# Fitting a minibinder to a charged surface on a UPF0292 protein

How does a small protein grip a surface that is comfortable in water? The site on our target, UPF0292 protein SAMN04515625_1827 from Methanohalophilus, spans helices and loops rich in aspartate and glutamate, interspersed with basic residues. Covering charged groups strips away their water, a cost that the binder's contacts must repay.

Target sequence: MSSFLNNSSLTPSSMYEIKRRYELLEELRKELIKCSDEGDIILVEGKRDVSSLRSLGIHGIIKKVTHIPLLDLSEKLREMDRCVIILTDWDRRGNMLAEKISTDLEYMDVDVDTSIRNRFVSLVQKEIKDVESLDRHMKKMKDTVLQQY

Starting minibinder, 80 residues: MSEEERERRRRFYEKKASNFERSIERNSHNREVLAEFVRNELAKLYQRLEEEDPELLEKIRRRLEKKLREAEEKIEELEQ

Computed backbone of the complex, before any changes:
């Protein structure tokens, strides 16, 4: 029923909001690309998250949190001396993992950014809960906006 | 704390300030994002620095406040 209501309830205000969210997401994607190109390290949960980010144009260093013990990961990140961007999923487990990783890394004096994750969440949390879906979601929003032109 | 550890912590804060400057500059078109950044990230940084290294706090505060003023000016121009 929700898809039927979505198709029948498009209004100028609703279309403005969809376009606004897409434009903010596109700006955020470009910001993440620039951060990655400048050497910031991105942490994700698994390889499908990596694939999603590569599809979005992120080509710098991406590390998988579940690949090695967190202590070993933290020590390696400390040695790299780069800003670390947390991009775990925003379901319950991903939120808890983001907080745990951020706390542990900051204790080790590793510079951590959670603001980019929070901004993605604010723009998409009603529709997706993971990084793996992000590339397809943005393609869907782009198609919706382009159909209006 | 050893001298080497003090130097690592100073580099950590300088790096974080530089990353905050980059974030502020990138978002010089979005008042809501900047306001949340000030409330959620900048305040925490200042609180930690006040306890650990007030002289460094003053140096970093000047840098970041200059960037925030520049961002606010750009936002005001866009809103007019």
């Amino acid at each position: 029923m929700s898809s039927f209501l979505n198709n029948s309830s498009l209004t100028p205000s609703s279309m403005y909001e969809i376009k606004r969210r897409y434009e903010l997401l596109e700006e955020l994607r470009k910001e993440l690309i620039k951060c990655s190109d400048e050497g910031d390290i991105i942490l994700v949960e698994g390889k499908r998250d990596v694939s999603s980010l590569r599809s979005l144009g992120i080509h710098g260093i991406i590390k998988k949190v579940t690949h090695i013990p967190l202590l070993d990961l933290s020590e390696k990140l400390r040695e790299m001396d780069r800003c670390v961007i947390i991009l775990t999923d925003w379901d319950r487990r991903g939120n808890m993992l983001a907080e745990k990783i951020s706390t542990d890394l900051e204790y080790m004096d590793v510079d951590v950014d959670t603001s980019i994750r929070n901004r993605f969440v604010s723009l998409v949390q009603k529709e997706i809960k993971d990084v793996e879906s992000l590339d397809r979601h943005m393609k869907k929003m782009k198609d919706t906006v382009l159909q209006q032109y | 704390m050893s001298e080497e550890e003090r130097e690592r912590r100073r580099r950590f804060y300088e790096k974080k300030a530089s990353n905050f400057e980059r974030s502020i500059e990138r978002n010089s078109h979005n008042r809501e994002v900047l306001a949340e950044f000030v409330r959620n990230e900048l305040a925490k940084l200042y609180q930690r620095l006040e306890e650990e290294d007030p002289e460094l706090l003053e140096k970093i505060r000047r840098r970041l406040e200059k960037k925030l003023r520049e961002a606010e000016e750009k936002i005001e121009e866009l809103e007019q």

The binder meets the site mainly through helix 1. Each variant is compared with the template, meaning the best design so far. All structures and binding effects here are computed rather than measured, and may be mistaken.

## 1. Phe12Pro and Lys16Phe

With Phe12Pro and Lys16Phe, predicted affinity falls below the template's. In helix 1, Phe12 rests against target Asp109, Val110 and Asp111, while Lys16 forms a salt bridge with Asp111 and a hydrogen bond to the Val112 backbone. The variant has no reliable bound structure. Proline may distort the helix and phenylalanine removes a charge, but their effects cannot be separated.

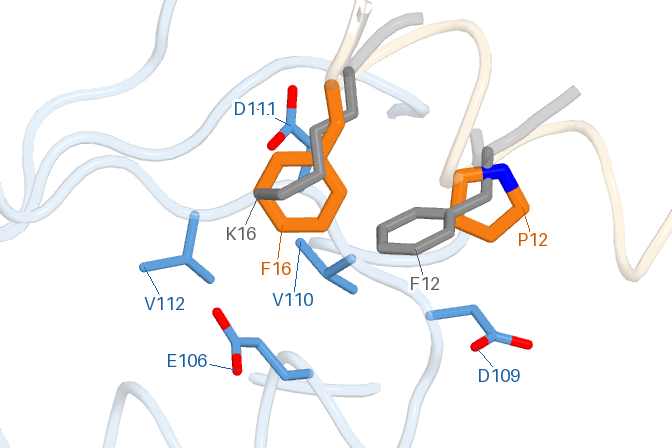
Lys16Phe and Phe12Pro overlaid on the template's pose, with old side chains gray, new ones orange, and target residues including Asp109 and Asp111 blue. Throughout, dashed lines are the polar contacts of just the one model drawn; some don't hold up in repeat predictions, and the text doesn't count them.

## 2. Arg26Ile

Following Arg26Ile, the target is expected to be bound about as well as by the template. Arg26, in helix 1, forms salt bridges with target Glu31 and Glu38. Isoleucine gives these up but still leans on Glu31. Perhaps these charge pairs earn little more than they cost in displaced water. The template keeps arginine.

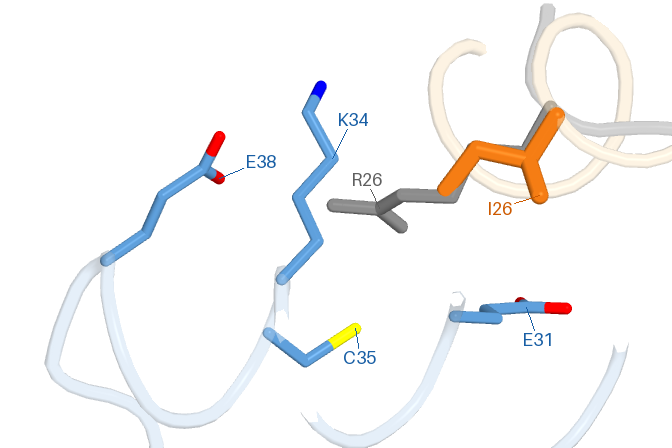
Arg26Ile beside target Glu31, Lys34, Cys35 and Glu38.

## 3. Ser23Lys

Per the model, Ser23Lys probably boosts affinity. The short serine in helix 1 scarcely reaches target Asp113, whereas lysine has the length and charge to form a salt bridge with it. That apparently outweighs two side effects: binder Lys16 loses its hydrogen bond to target Val112, and binder Glu41 now lies near the similarly charged Asp113. This variant becomes the template.

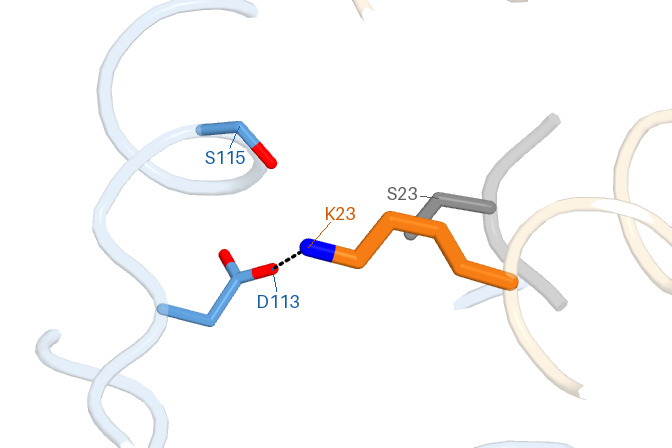
Ser23Lys beside target Asp113 and Ser115.

## 4. Lys16His, Asn27Gln, His29Phe and Glu41Leu

Set against the template, the variant with Lys16His, Asn27Gln, His29Phe and Glu41Leu shows far inferior predicted binding. In the template, Lys16 pairs with target Asp111, while Asn27 and the loop residue His29 hydrogen-bond to target Glu31 and Glu27, respectively. The new contacts are uncertain. Disturbing these polar links may cost more than any relief from removing Glu41's charge.

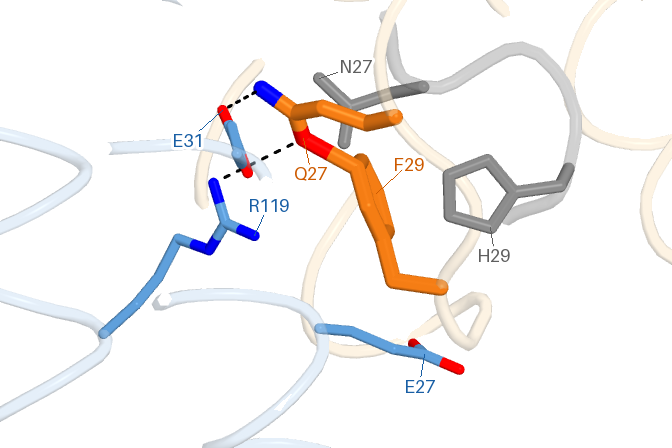
Asn27Gln and His29Phe with target Glu27, Glu31 and Arg119.

## 5. Phe12Met

With Phe12Met alone, computed affinity is greatly diminished. Phe12 lies against target Asp109 in this template, and the variant cannot be placed with confidence. Methionine is also hydrophobic, though more flexible, and the contacts do not explain so large a loss in this background.

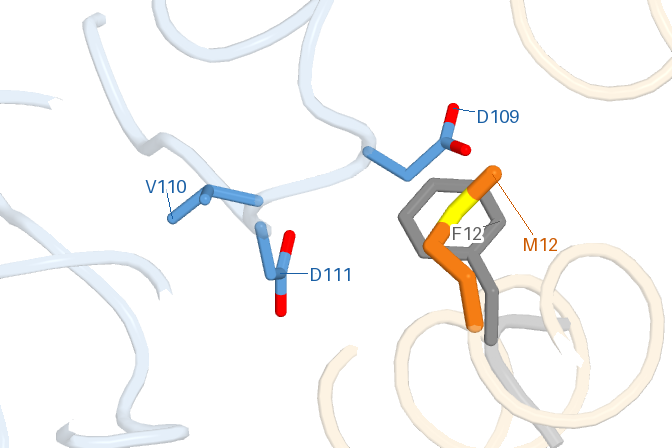
Phe12Met beside target Asp109, Val110 and Asp111.

## 6. Arg26Lys and Asn27Glu

Following Arg26Lys and Asn27Glu, the target is predicted to be bound far worse. Both original residues engage target Glu31, and no dependable arrangement emerges for their replacements. Since position 26 tolerates isoleucine in the starting design, suspicion falls on the new glutamate, which could repel Glu31, though it is not tested alone.

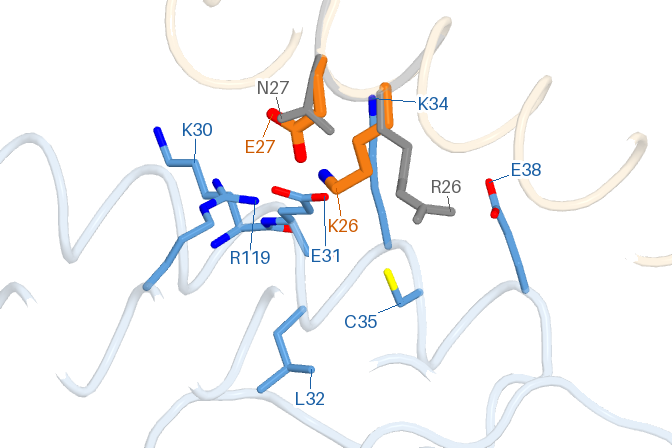
Arg26Lys and Asn27Glu overlaid on the template's pose, near target Glu31, Lys34, Glu38 and Arg119.

## 7. Arg9Glu, Phe12His, Asn27His and Val33Ile

Per the model, combining Arg9Glu, Phe12His, Asn27His and Val33Ile probably lowers affinity sharply. In the template, Arg9 and Phe12 meet target Asp109, Asn27 bonds to target Glu31, and Val33 in helix 2 touches target Arg119. How the variant would sit is unclear. Reversing the charge that faces Asp109 is one plausible cause among several.

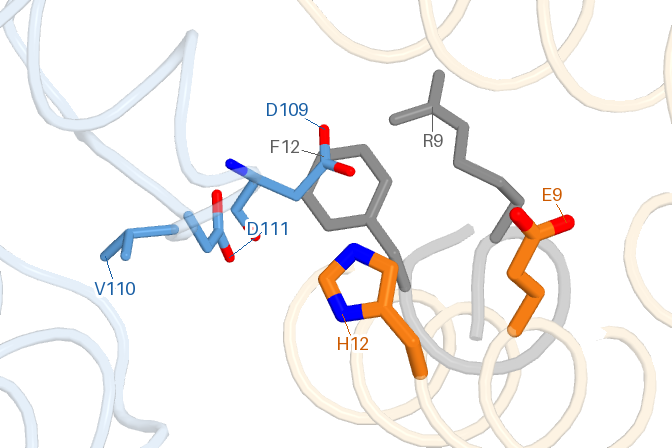
Phe12His and Arg9Glu with target Asp109, Val110 and Asp111.

## 8. Asn27Leu and Ser28Ala

The Asn27Leu and Ser28Ala variant is compared with the template, and its modelled binding is inferior. Leucine cannot reproduce asparagine's hydrogen bond to target Glu31, and binder Arg26 also loses its salt bridge there. Loop position 28 makes no lasting contact either way. Binder Glu41 trades its proximity to target Asp113 for contact with Ser115, seemingly too little compensation.

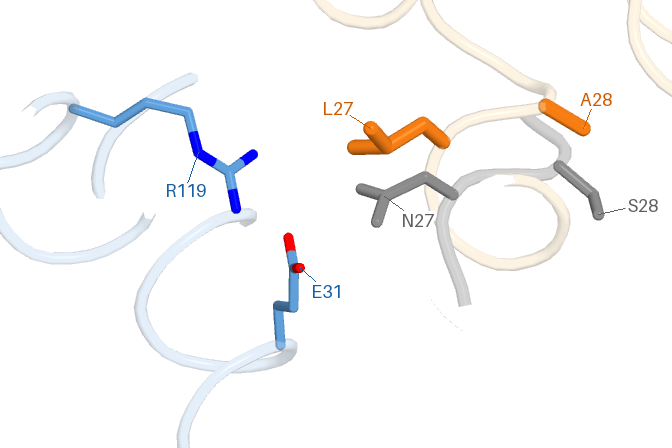
Asn27Leu and Ser28Ala with target Glu31 and Arg119.

## 9. Phe12Asn, Lys16Ala, Lys23Arg and Arg26Ser

With Phe12Asn, Lys16Ala, Lys23Arg and Arg26Ser, predicted affinity drops steeply. The side chains at 12, 16 and 26, which reach target Asp109, Asp111 and the Glu31 helix, all shrink, and no trustworthy complex results. Lost packing and charge are likely causes, masking whatever arginine does opposite target Asp113.

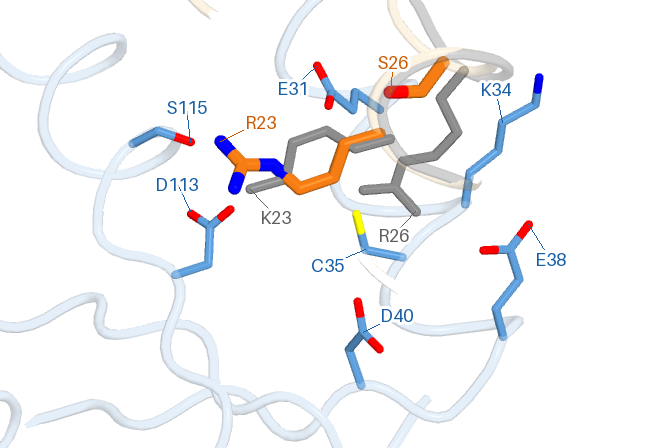
Arg26Ser and Lys23Arg overlaid on the template's pose, near target Glu31, Glu38, Asp113 and Ser115.

## 10. Phe12Arg and Asn30His

Following Phe12Arg and Asn30His, binding is expected to be much weaker than the template's. The variant's position is unresolved. Asn30, in a loop, only grazes target Glu27, so losing Phe12's packing against target Asp109 is the likelier cause. Adding positive charge near an acid does not guarantee a gain.

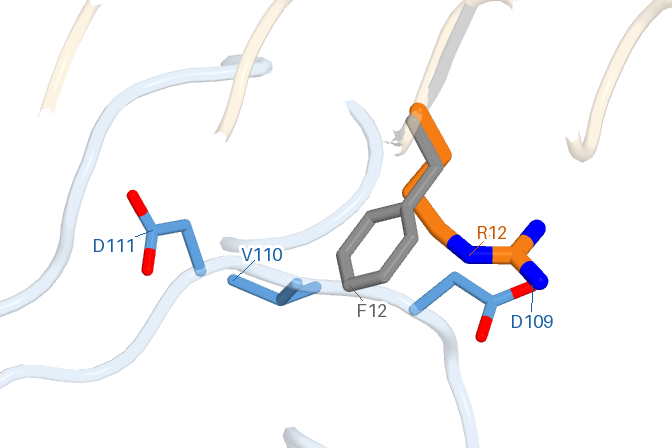
Phe12Arg overlaid on the template's pose, near target Asp109, Val110 and Asp111.

## 11. Arg9Lys and Lys16Arg

Per the model, Arg9Lys with Lys16Arg probably lowers affinity. The salt bridges to target Asp109 and Asp111 both survive, but Arg16 no longer nestles against Asp111 as lysine does. Shape appears to matter alongside charge, since arginine's broad, flat tip needs different room from lysine's compact one. Either swap could contribute.

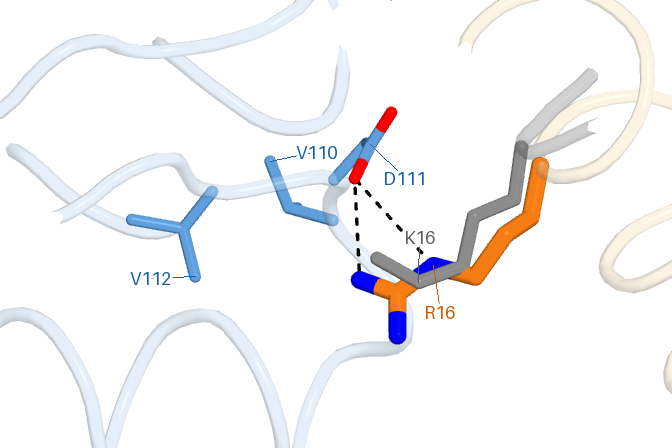
Lys16Arg beside target Val110, Asp111 and Val112.

## 12. Lys16Ser and Arg22Tyr

Set against the template, the Lys16Ser and Arg22Tyr variant has far inferior computed binding. Lys16 pairs with target Asp111, and Arg22, further along helix 1, with target Glu38 and Asp40. Neither neutral replacement can form a salt bridge, which may be why no convincing binding mode appears.

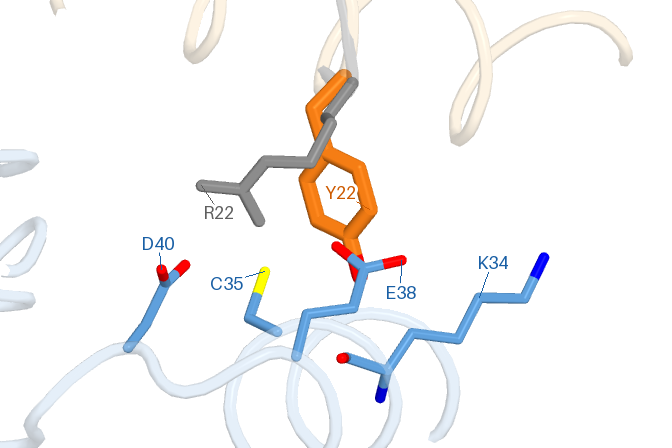
Arg22Tyr overlaid on the template's pose, near target Lys34, Cys35, Glu38 and Asp40.

## 13. Glu41Thr

With Glu41Thr, predicted affinity is greatly diminished. Glu41, in helix 2, sits near target Asp113, so removing its charge might seem helpful, yet the variant cannot be reliably positioned. The contacts do not explain this. One possibility is that threonine, which branches close to the backbone, unsettles the helix.

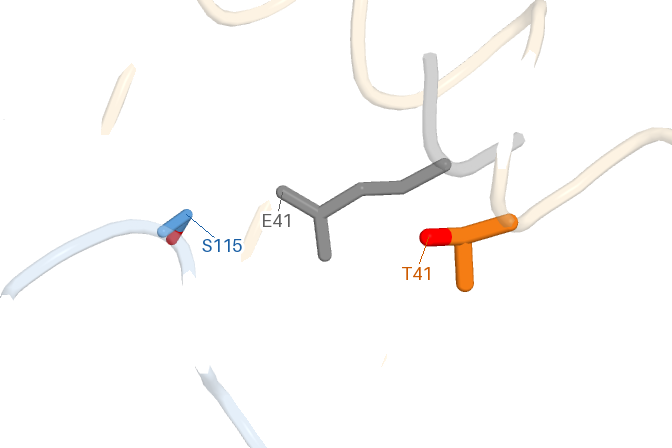
Glu41Thr beside target Ser115.

## 14. Asn19Arg and Glu72Met

Following Asn19Arg and Glu72Met, the target is predicted to be bound better than by the template. Asn19, in helix 1, offers a hydrogen bond to target Asp111. Arginine forms salt bridges with both Asp111 and Asp113 and lies against Cys83 and Asp111. Position 72, in helix 3, has no persistent target contact, so Arg19 is the likelier contributor, although it is not isolated. Both mutations enter the template.

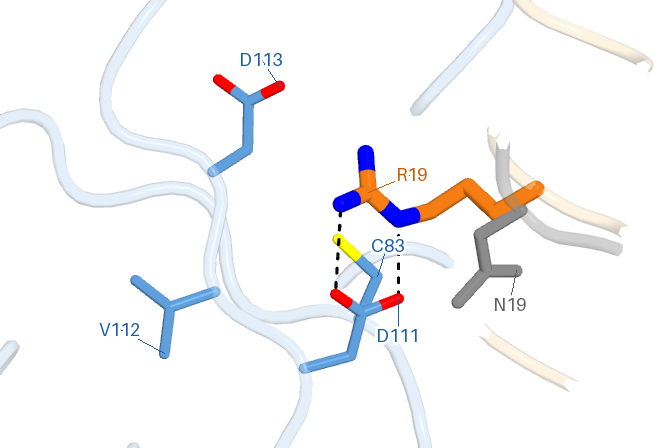
Asn19Arg with target Cys83, Asp111, Val112 and Asp113.

## 15. Arg8Glu and Arg9Gln

Per the model, Arg8Glu with Arg9Gln probably lowers affinity by a wide margin. Binder Arg8, early in helix 1, lies near target Arg78, so glutamate could in principle turn repulsion into attraction. Glutamine, however, forfeits Arg9's salt bridge to target Asp109. That loss may dominate, but the variant's geometry is too uncertain to tell.

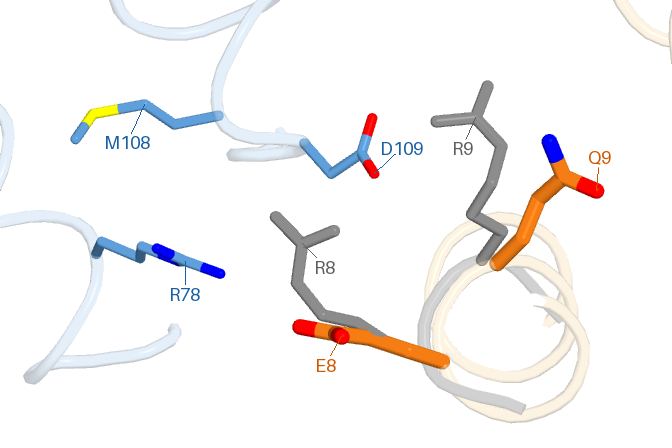
Arg8Glu and Arg9Gln overlaid on the template's pose, near target Arg78, Met108 and Asp109.

## 16. Arg8Phe and Tyr13Phe

The Arg8Phe and Tyr13Phe variant is set against the template, and its predicted binding is superior. Phe8 rests on target Arg78, replacing an encounter between like charges with an aromatic face, generally a good partner for arginine. Position 13 makes no consistent target contact, though an indirect effect is possible. Both mutations are carried forward.

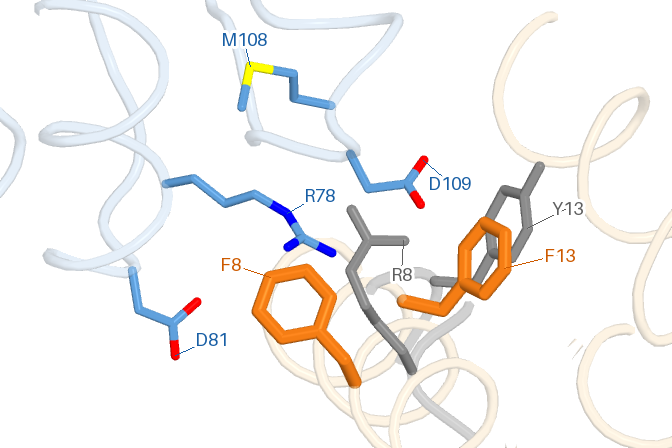
Arg8Phe and Tyr13Phe with target Arg78, Asp81, Met108 and Asp109.

## 17. Phe8Trp, Phe12Met, Lys23Arg and Lys44Arg

With Phe8Trp, Phe12Met, Lys23Arg and Lys44Arg, computed affinity improves, and all four join the template. Trp8 stays on target Arg78, extends to Asp81 and hydrogen-bonds to the Asp109 backbone, which a phenylalanine ring cannot do. Arg23 keeps lysine's links to target Asp113 and Ser115 and adds a salt bridge to Glu31, although it approaches the positive Arg119.

Met12 covers target Asp109 and Asp111 but gives up Val110, and Arg44 in helix 2 loses lysine's bridge to target Glu106. Elsewhere, binder Lys16 regains its bond to target Val112, binder Glu32 pairs with target Arg20, and binder Glu41 meets target Ser115, while binder Val33 eases off target Arg119.

Phe12Met alone is strongly unfavorable in variant 5. Here its new neighbors may accommodate it, or the other gains may cover its cost.

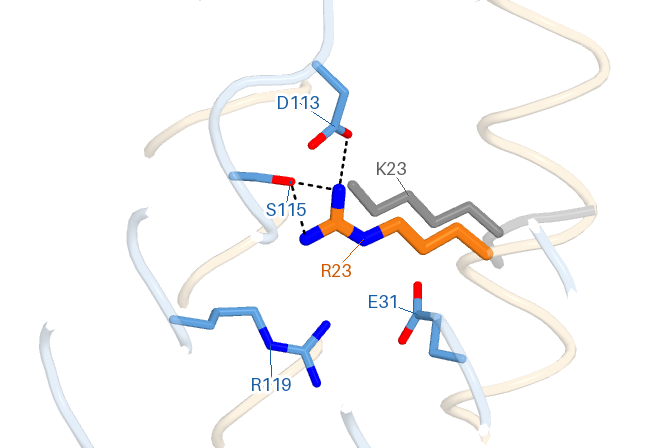
Lys23Arg with target Glu31, Asp113, Ser115 and Arg119.

## 18. Lys16Asn and Val33Gln

Following Lys16Asn and Val33Gln, the target is expected to be bound far worse than by the template. No credible complex is obtained. Val33 now only brushes target Arg119, whereas Lys16 holds target Asp111 and the Val112 backbone, so the shorter, uncharged asparagine is the stronger suspect.

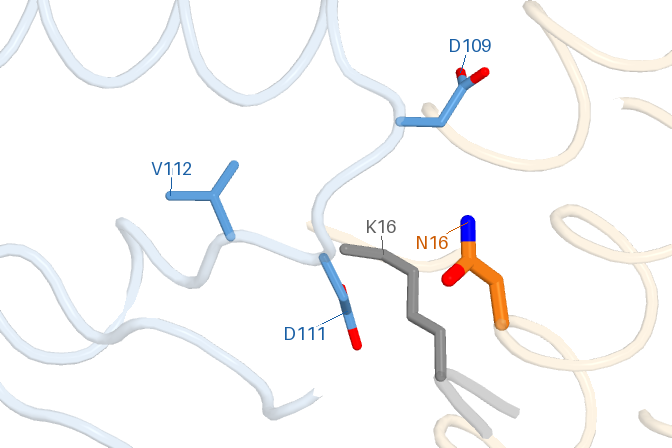
Lys16Asn beside target Asp109, Asp111 and Val112.

## The resulting design

Variant 17 is the overall best, with far better predicted binding than the start. It carries Arg8Trp, Phe12Met, Tyr13Phe, Asn19Arg, Ser23Arg, Lys44Arg and Glu72Met, and its interface is modelled with confidence.

Final sequence: MSEEEREWRRRMFEKKASRFERRIERNSHNREVLAEFVRNELARLYQRLEEEDPELLEKIRRRLEKKLREAMEKIEELEQ

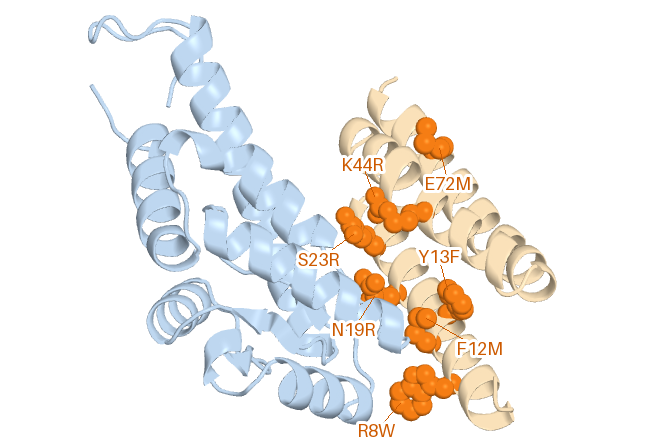
The whole final complex, with the target pale blue, the binder pale orange, and side chains that differ from the start as orange spheres.

## What this target wants from a binder

The predictions favor a helix lined with long, positive side chains that reach particular target acids. Binder Arg9 meets Asp109, Arg11 and Lys15 meet Asp81, and Lys16, Arg19 and Arg23 span Asp111 and Asp113. Binder Arg22 and Arg26 engage target Glu38, although position 26 also accepts isoleucine in the starting design. Outside helix 1, binder His29, Glu32 and Arg48 add polar links to target Glu27, Arg20 and Asp109, respectively.

Uncharged packing complements this array. The favored designs place an aromatic ring at binder position 8, against target Arg78, and a hydrophobic side chain at 12, against target Asp109: phenylalanine, or methionine in the final combination.

The predictions disfavor variants that replace Lys16 or Arg9, put proline or polar residues at 12, exchange Asn27, or introduce threonine at 41. Most of these warnings come from combined mutations, so they mark positions to handle cautiously, even when a substitution preserves charge.